Engineer: The target is a bacterial DUF3052 family protein: MPARAPDRGYSGTPLPRKLGIREGSEVAILAEGAHYRLTGPYDVIVFFAQSQAEVARRFRELAERLEPNGRLWLCWPKRSSGLPTDITENSLREIVLPSGLVDNKVAAIDEQWSGLQFVIRLENR

The starting minibinder is: MKLSSSFNIIRLKIETKKRIKVIEKVKENVKNVEIKIDGPAVSIESDDKEIIFKVLDIVFKILRGLQ

Co-folded model of the target and the binder:
Amino acid sequence: MPARAPDRGYSGTPLPRKLGIREGSEVAILAEGAHYRLTGPYDVIVFFAQSQAEVARRFRELAERLEPNGRLWLCWPKRSSGLPTDITENSLREIVLPSGLVDNKVAAIDEQWSGLQFVIRLENR
Amino acid sequence: MKLSSSFNIIRLKIETKKRIKVIEKVKENVKNVEIKIDGPAVSIESDDKEIIFKVLDIVFKILRGLQ
Repeated sequence: MPARAPDRGYSGTPLPRKLGIREGSEVAILAEGAHYRLTGPYDVIVFFAQSQAEVARRFRELAERLEPNGRLWLCWPKRSSGLPTDITENSLREIVLPSGLVDNKVAAIDEQWSGLQFVIRLENR
Repeated sequence: MKLSSSFNIIRLKIETKKRIKVIEKVKENVKNVEIKIDGPAVSIESDDKEIIFKVLDIVFKILRGLQ
């Protein structure tokens, strides 16, 4: 496979910029299975998960560490990746929306992972 | 504190079981970036956005290697 593919996402936007990472950003990046202490608050949190149980267990504490206008990206393997997961886009909504967060953006993270962006509703900021 | 560029600094806090691999790959491929071990996390920061984007590319590839 050519390493220099011209696909940088739609319209050429680099992935970090697509996630909302910019000059001055405080960013946390986590994977399922390891956790220490999040200090925050963060402008962007990116969480790579493979199970609904881990998302359900962690998402509230992650959201508590967001800036009021911050973004929580929950990322999971695409079916085509071959990685095990019970997560779907709709399962993330079922887990998270009752908390009062709202999703407003879907993106491919790469060829193997998808992401769904959650934010704090304006009325709750 | 680096007062002249502090509001431009992008700060990454990376929490993963693969911390050693993150540090090794970033050191091998990225120059002029500050890396600190912060307990089970790795903190990486720079006022150069292009350096941070390069670090993020490495980090995301490592984290997707949960596959």

Where do they meet?

Analyst: The binder's first strand pairs through its backbone with target Ser25, Val27 and Ile29, while its third helix covers a hydrophobic patch including target Pro16, Leu19 and Phe48. Every structure and binding effect here is computed, not measured.

Engineer: Take proline in place of binder Arg11 and aspartate in place of Glu15. Both original residues pair with the target strand, and Arg11 forms a salt bridge with target Glu26.

Analyst: That design underperforms the start badly in silico, with no reliable pose. Proline lacks the backbone NH for pairing, a likely cause, though the aspartate may contribute.

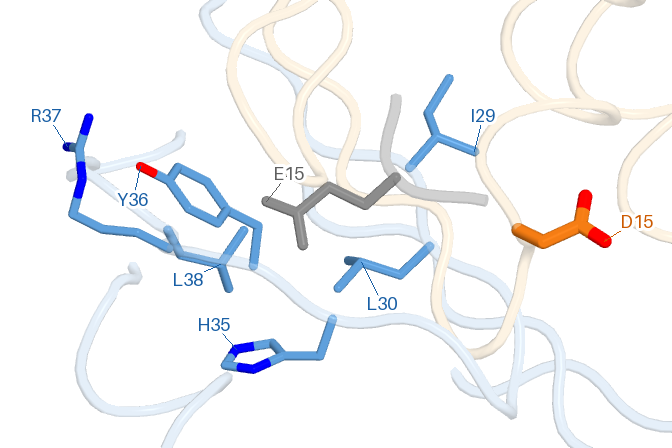
Aspartate (orange) in place of Glu15 (gray), overlaid on the earlier pose near target Leu30 and Tyr36 (blue). Throughout, dashed lines are the polar contacts of just the one model drawn; the text follows the consensus of the predictions, so the two can differ.

Engineer: What about serine in place of Asn8, whose backbone bonds to target Gly24, and tyrosine in place of Arg11?

Analyst: It underperforms by far in silico and cannot be placed confidently. Tyrosine can pair through its backbone, so the lost attraction to target Glu26 may matter.

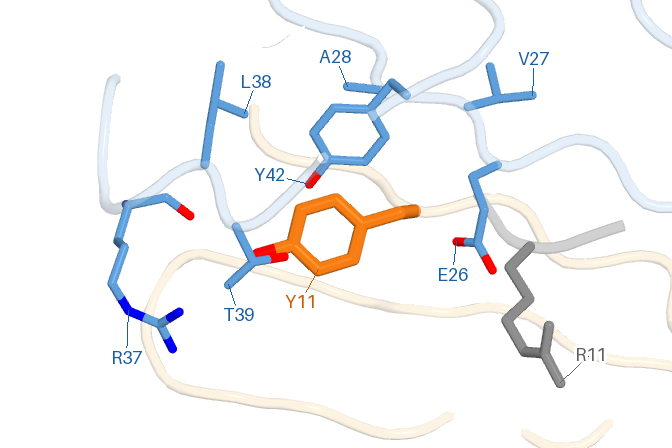
Tyrosine in place of Arg11, overlaid on the earlier pose near target Glu26.

Engineer: And glutamine in place of Glu15, with histidine in place of Phe60? Glu15 touches target Leu30 and Tyr36; Phe60 touches target Leu15, Leu19, Ile29 and Phe48.

Analyst: In silico, the pair underperforms heavily. Gln15 adds a backbone bond to target Ala31. His60 hydrogen-bonds to target Asp110 but loses Leu19 and Ile29, so a polar ring probably suits this patch poorly.

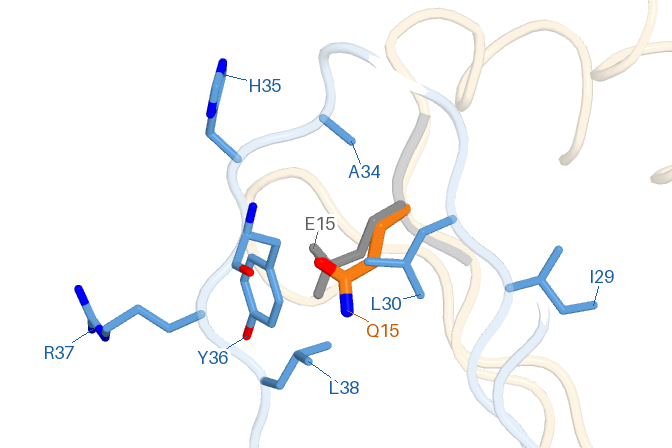
Glutamine in place of Glu15, near target Leu30, Ala34 and Tyr36.

Engineer: Suppose glutamine in place of Glu15 comes with glycine in place of Asn32, a loop residue without steady target contact.

Analyst: This outperforms the start in silico and becomes the reference, carrying both replacements forward. Gln15 gains hydrogen bonds to the backbone of target Ala31 and Arg37; Gly32 stays clear. The neutral amide may help, and histidine now looks responsible for the previous loss.

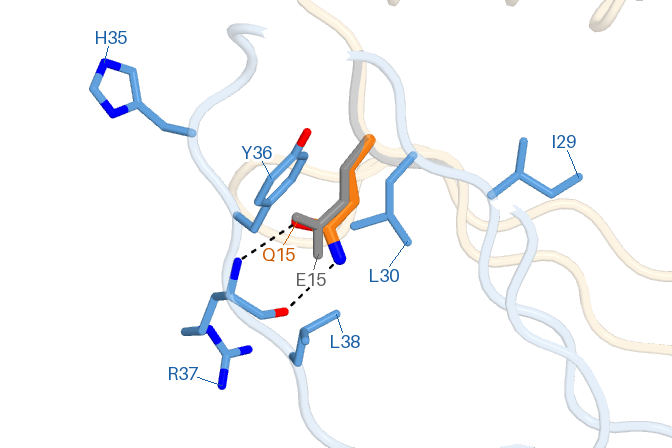
Glutamine in place of Glu15, near target Tyr36 and Arg37.

Engineer: Next, glutamate in place of Asp38, which grazes target Arg37, and aspartate in place of Leu56, which rests against target Pro16.

Analyst: The design greatly underperforms the reference in silico, and its placement is uncertain. Burying a charge at position 56 is the likelier problem.

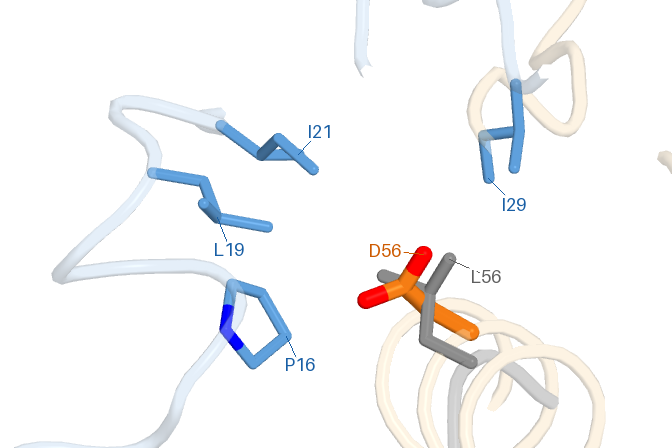
Aspartate in place of Leu56, overlaid on the earlier pose near target Pro16 and Ile21.

Engineer: How about isoleucine in place of Val22, away from the interface, and methionine in place of Arg64, which touches target Trp113 and salt-bridges Asp110?

Analyst: Together they outperform the reference in silico, and both stay. Met64 gives up the salt bridge but adds target Phe48 and Ile109, plausibly extending the hydrophobic seal. Ile22 makes no lasting target contact, though it could help indirectly.

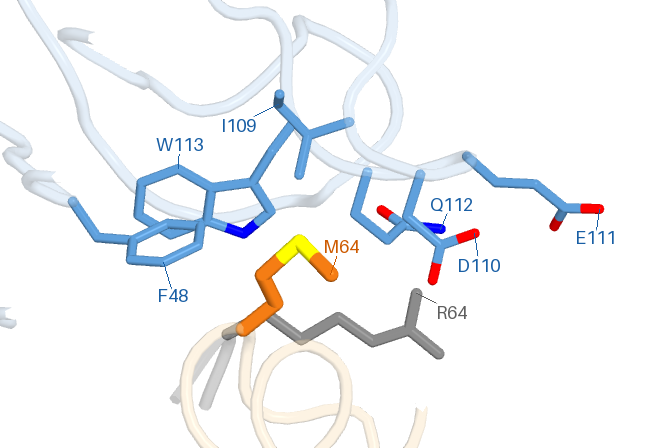
Methionine in place of Arg64, near target Phe48, Ile109 and Trp113.

Engineer: Then aspartate in place of Lys13, which pairs with target Val27 and Ile29, and alanine in place of that Met64?

Analyst: It underperforms severely in silico, leaving no trustworthy pose. Aspartate tends to weaken strands, and alanine is probably too short for methionine's contacts.

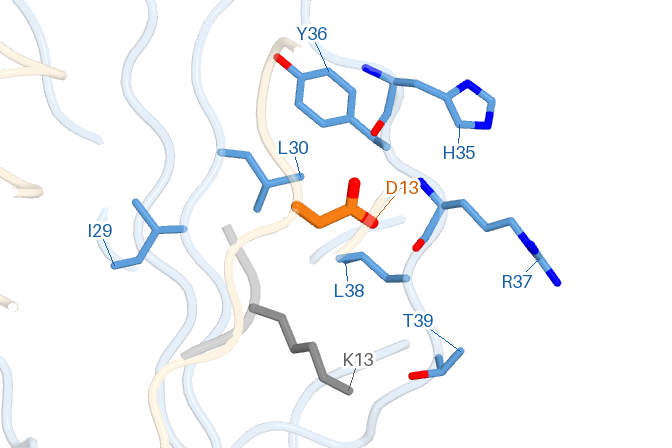
Aspartate in place of Lys13, overlaid on the earlier pose near target Ile29 and Arg37.

Engineer: Consider methionine in place of Ile52 and lysine in place of Leu66. Neither original residue touches the target consistently.

Analyst: This design outperforms the reference in silico and takes over. Lys66 forms salt bridges with target Asp110 and Glu111, while Met52 stays off the interface. Binder Thr16 and Lys17 also gain bonds to the backbone of target Glu32. Charge complementarity is a plausible reason, though neither replacement is isolated.

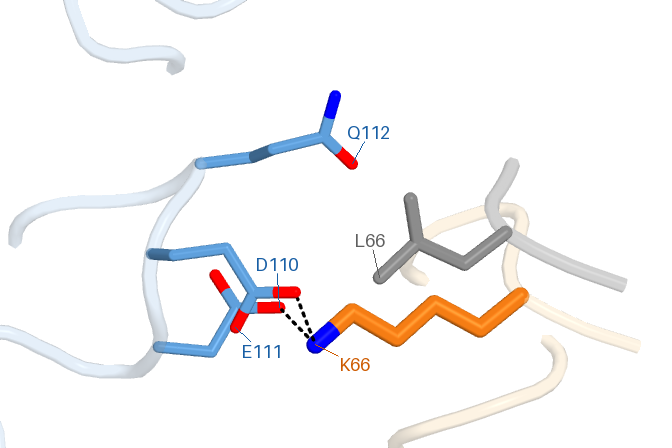
Lysine in place of Leu66, near target Asp110 and Glu111.

Engineer: What of isoleucine in place of Lys49 and lysine in place of Phe53? Lys49 touches target Glu23, near the like-charged Arg17; Phe53 covers target Pro14, Pro16 and Arg17.

Analyst: In silico it underperforms by a wide margin. Ile49 shifts to target Arg22, Lys53 keeps only Pro16, and binder Lys66 loses its bridge to target Asp110. Losing the ring over those prolines probably outweighs any relief from repulsion.

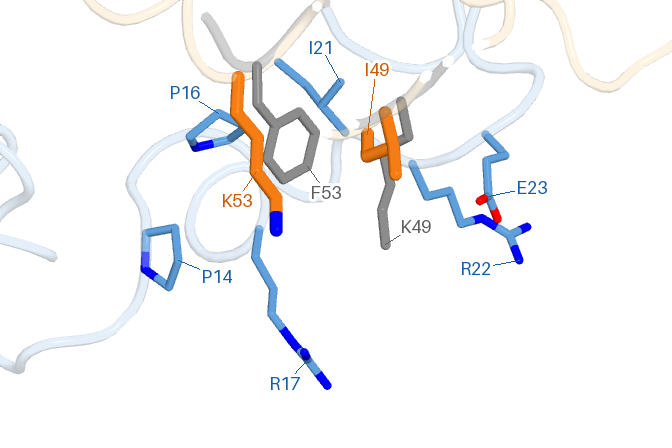
Lysine in place of Phe53 and isoleucine in place of Lys49, near target Pro16, Arg17 and Glu23.

Engineer: Now glutamate in place of Ile9, backbone-bonded to target Gly24, and isoleucine in place of Phe60 in the hydrophobic patch.

Analyst: That plainly underperforms in silico. Glu9 keeps the backbone bond, but Ile60 loses target Leu19 and Ile29, suggesting that hydrophobicity without phenylalanine's shape is insufficient.

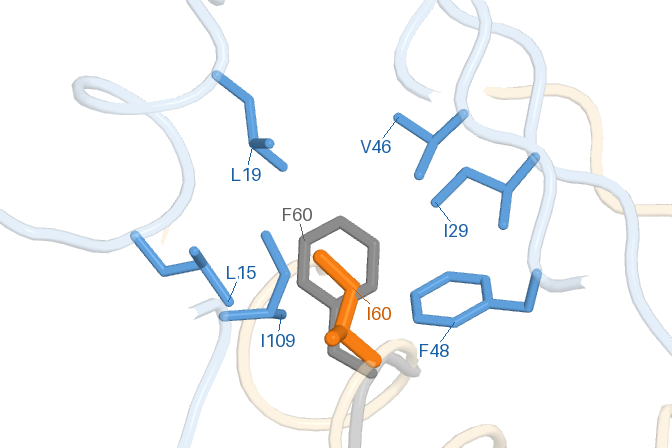
Isoleucine in place of Phe60, near target Leu15, Leu19, Ile29 and Phe48.

Engineer: And tryptophan in place of Leu12, which lies against target Val27, with alanine in place of Lys49, beside target Glu23?

Analyst: The result underperforms drastically in silico, without a dependable pose. Tryptophan may crowd the paired strands, but alanine's share is unknown.

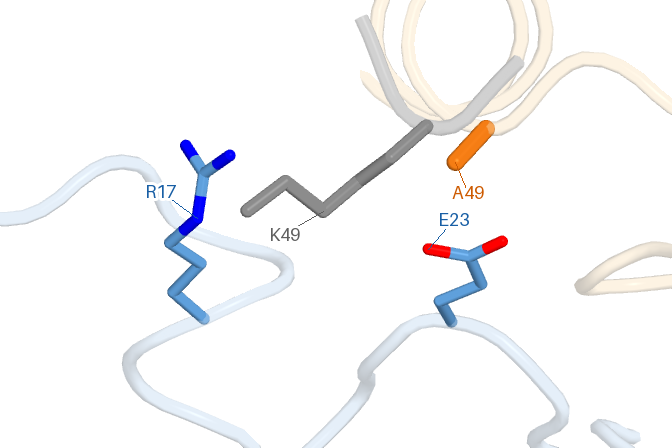
Alanine in place of Lys49, near target Arg17 and Glu23.

Engineer: What happens with tryptophan in place of Phe60 and asparagine in place of Leu63? Both original residues touch target Phe48, and Leu63 also reaches Ala31.

Analyst: They underperform the reference substantially in silico. Trp60 adds target Val46, Ile109 and Asp110 but loses Ile29, and Asn63 loses Ala31. The larger ring may fit awkwardly, or the polar amide may be costly to bury.

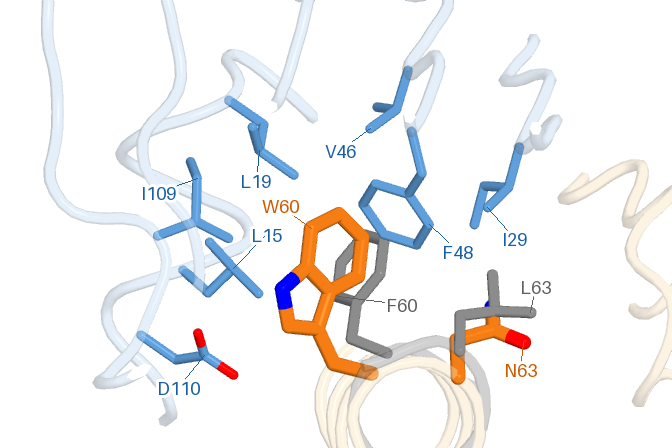
Tryptophan in place of Phe60 and asparagine in place of Leu63, near target Ile29, Phe48 and Ile109.

Engineer: Take leucine in place of Arg11, the partner of target Glu26, and glutamate in place of Phe60, the partner of Phe48.

Analyst: Here the design underperforms enormously in silico, and no clear binding mode emerges. It removes a salt bridge and puts charge in the hydrophobic patch; either could be responsible.

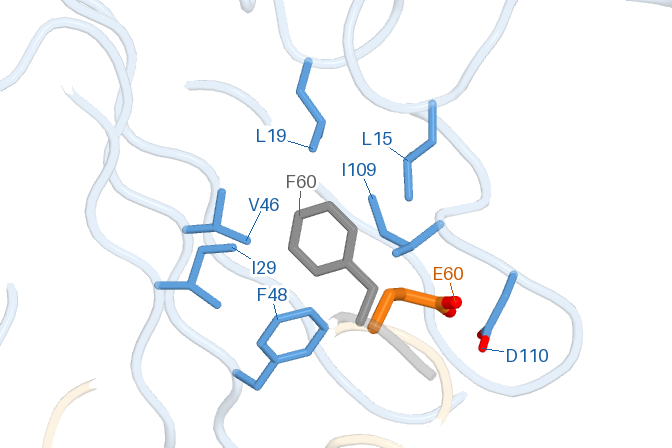
Glutamate in place of Phe60, near target Leu19, Phe48 and Asp110.

Engineer: How about serine in place of Gln15, which touches target Ala34 and bonds to Tyr36's backbone, and isoleucine in place of Thr16, which bonds to target Glu32's backbone?

Analyst: It underperforms sharply in silico, with its position unresolved. Serine probably lacks the reach, and isoleucine has no hydroxyl to offer.

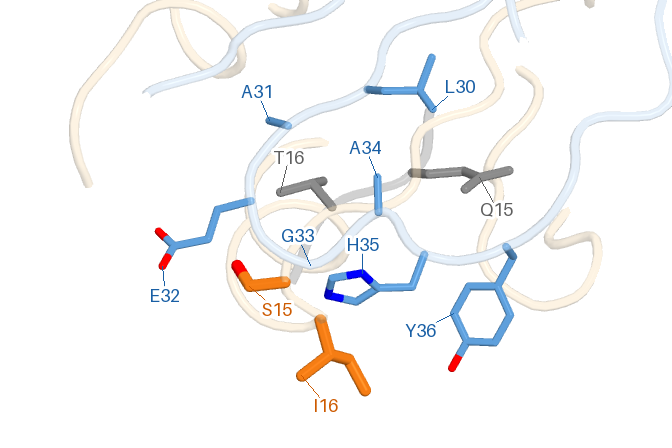
Serine in place of Gln15 and isoleucine in place of Thr16, overlaid on the earlier pose near target Glu32 and Tyr36.

Engineer: And methionine in place of Ile10, which sits against target Ile21, Arg22 and Glu23, with asparagine in place of Gln15, beside target Tyr36?

Analyst: In silico this underperforms by far, again without a credible pose. Both changes look mild, but methionine loses the branching that favors strands, and the shorter amide may miss the target backbone.

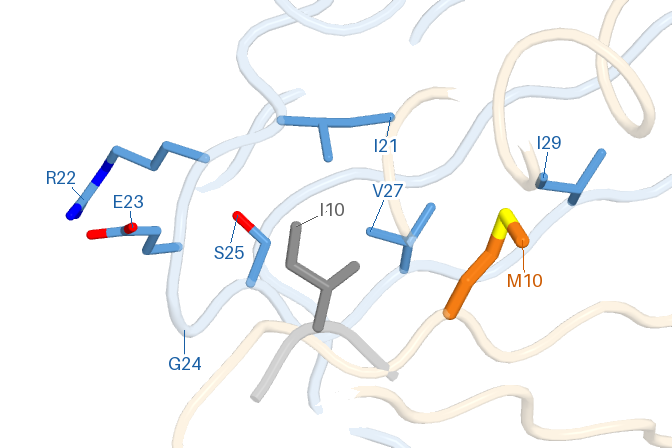
Methionine in place of Ile10, overlaid on the earlier pose near target Ile21, Arg22 and Glu23.

Engineer: What about asparagine in place of Ile9, next to target Gly24, and glutamate in place of Ile10, next to target Ile21?

Analyst: The pair underperforms greatly in silico and cannot be positioned reliably. Glu10 would trade a branched hydrophobic side chain for a charge near target Glu23, the likelier difficulty.

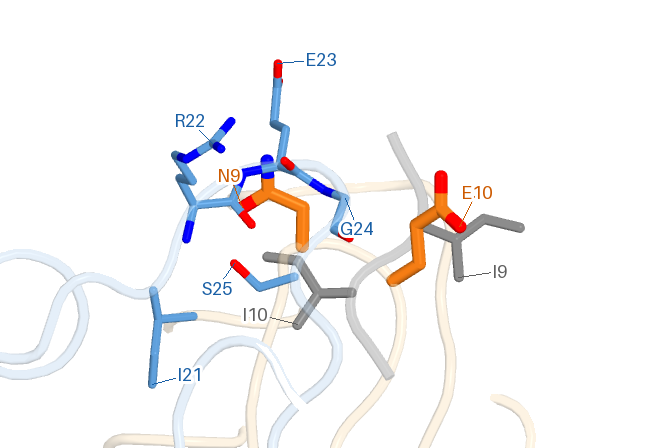
Glutamate in place of Ile10 and asparagine in place of Ile9, overlaid on the earlier pose near target Ile21, Glu23 and Gly24.

Engineer: Which design is best overall?

Analyst: The reference carrying Gln15, Ile22, Gly32, Met52, Met64 and Lys66. It far outperforms the start in silico, with a confidently predicted interface. Its sequence is: MKLSSSFNIIRLKIQTKKRIKIIEKVKENVKGVEIKIDGPAVSIESDDKEIMFKVLDIVFKILMGKQ

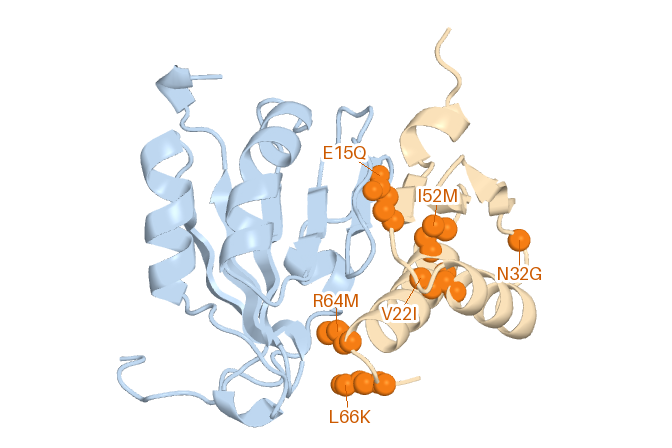
The final complex, with the target pale blue, the binder pale orange and side chains that differ from the start as orange spheres.

Engineer: So what does this target want from a binder?

Analyst: Since the replacements come in pairs, individual preferences are inferences. The predictions favor an intact strand along target Ser25 to Ala31, with branched Ile10, modestly sized Leu12, positive Arg11 facing target Glu26, and Lys13. Gln15 and Thr16 supply hydrogen bonds to the target loop beyond.

On the binder's helix, they favor aromatic Phe53 over the target's prolines, Phe60 in the central patch, and hydrophobic Leu56, Leu63 and Met64 around it. Lys66 complements target Asp110 and Glu111. They disfavor proline or aspartate in the pairing strand, shorter side chains at position 15, polar or charged residues against the hydrophobic patch, and resizing Phe60.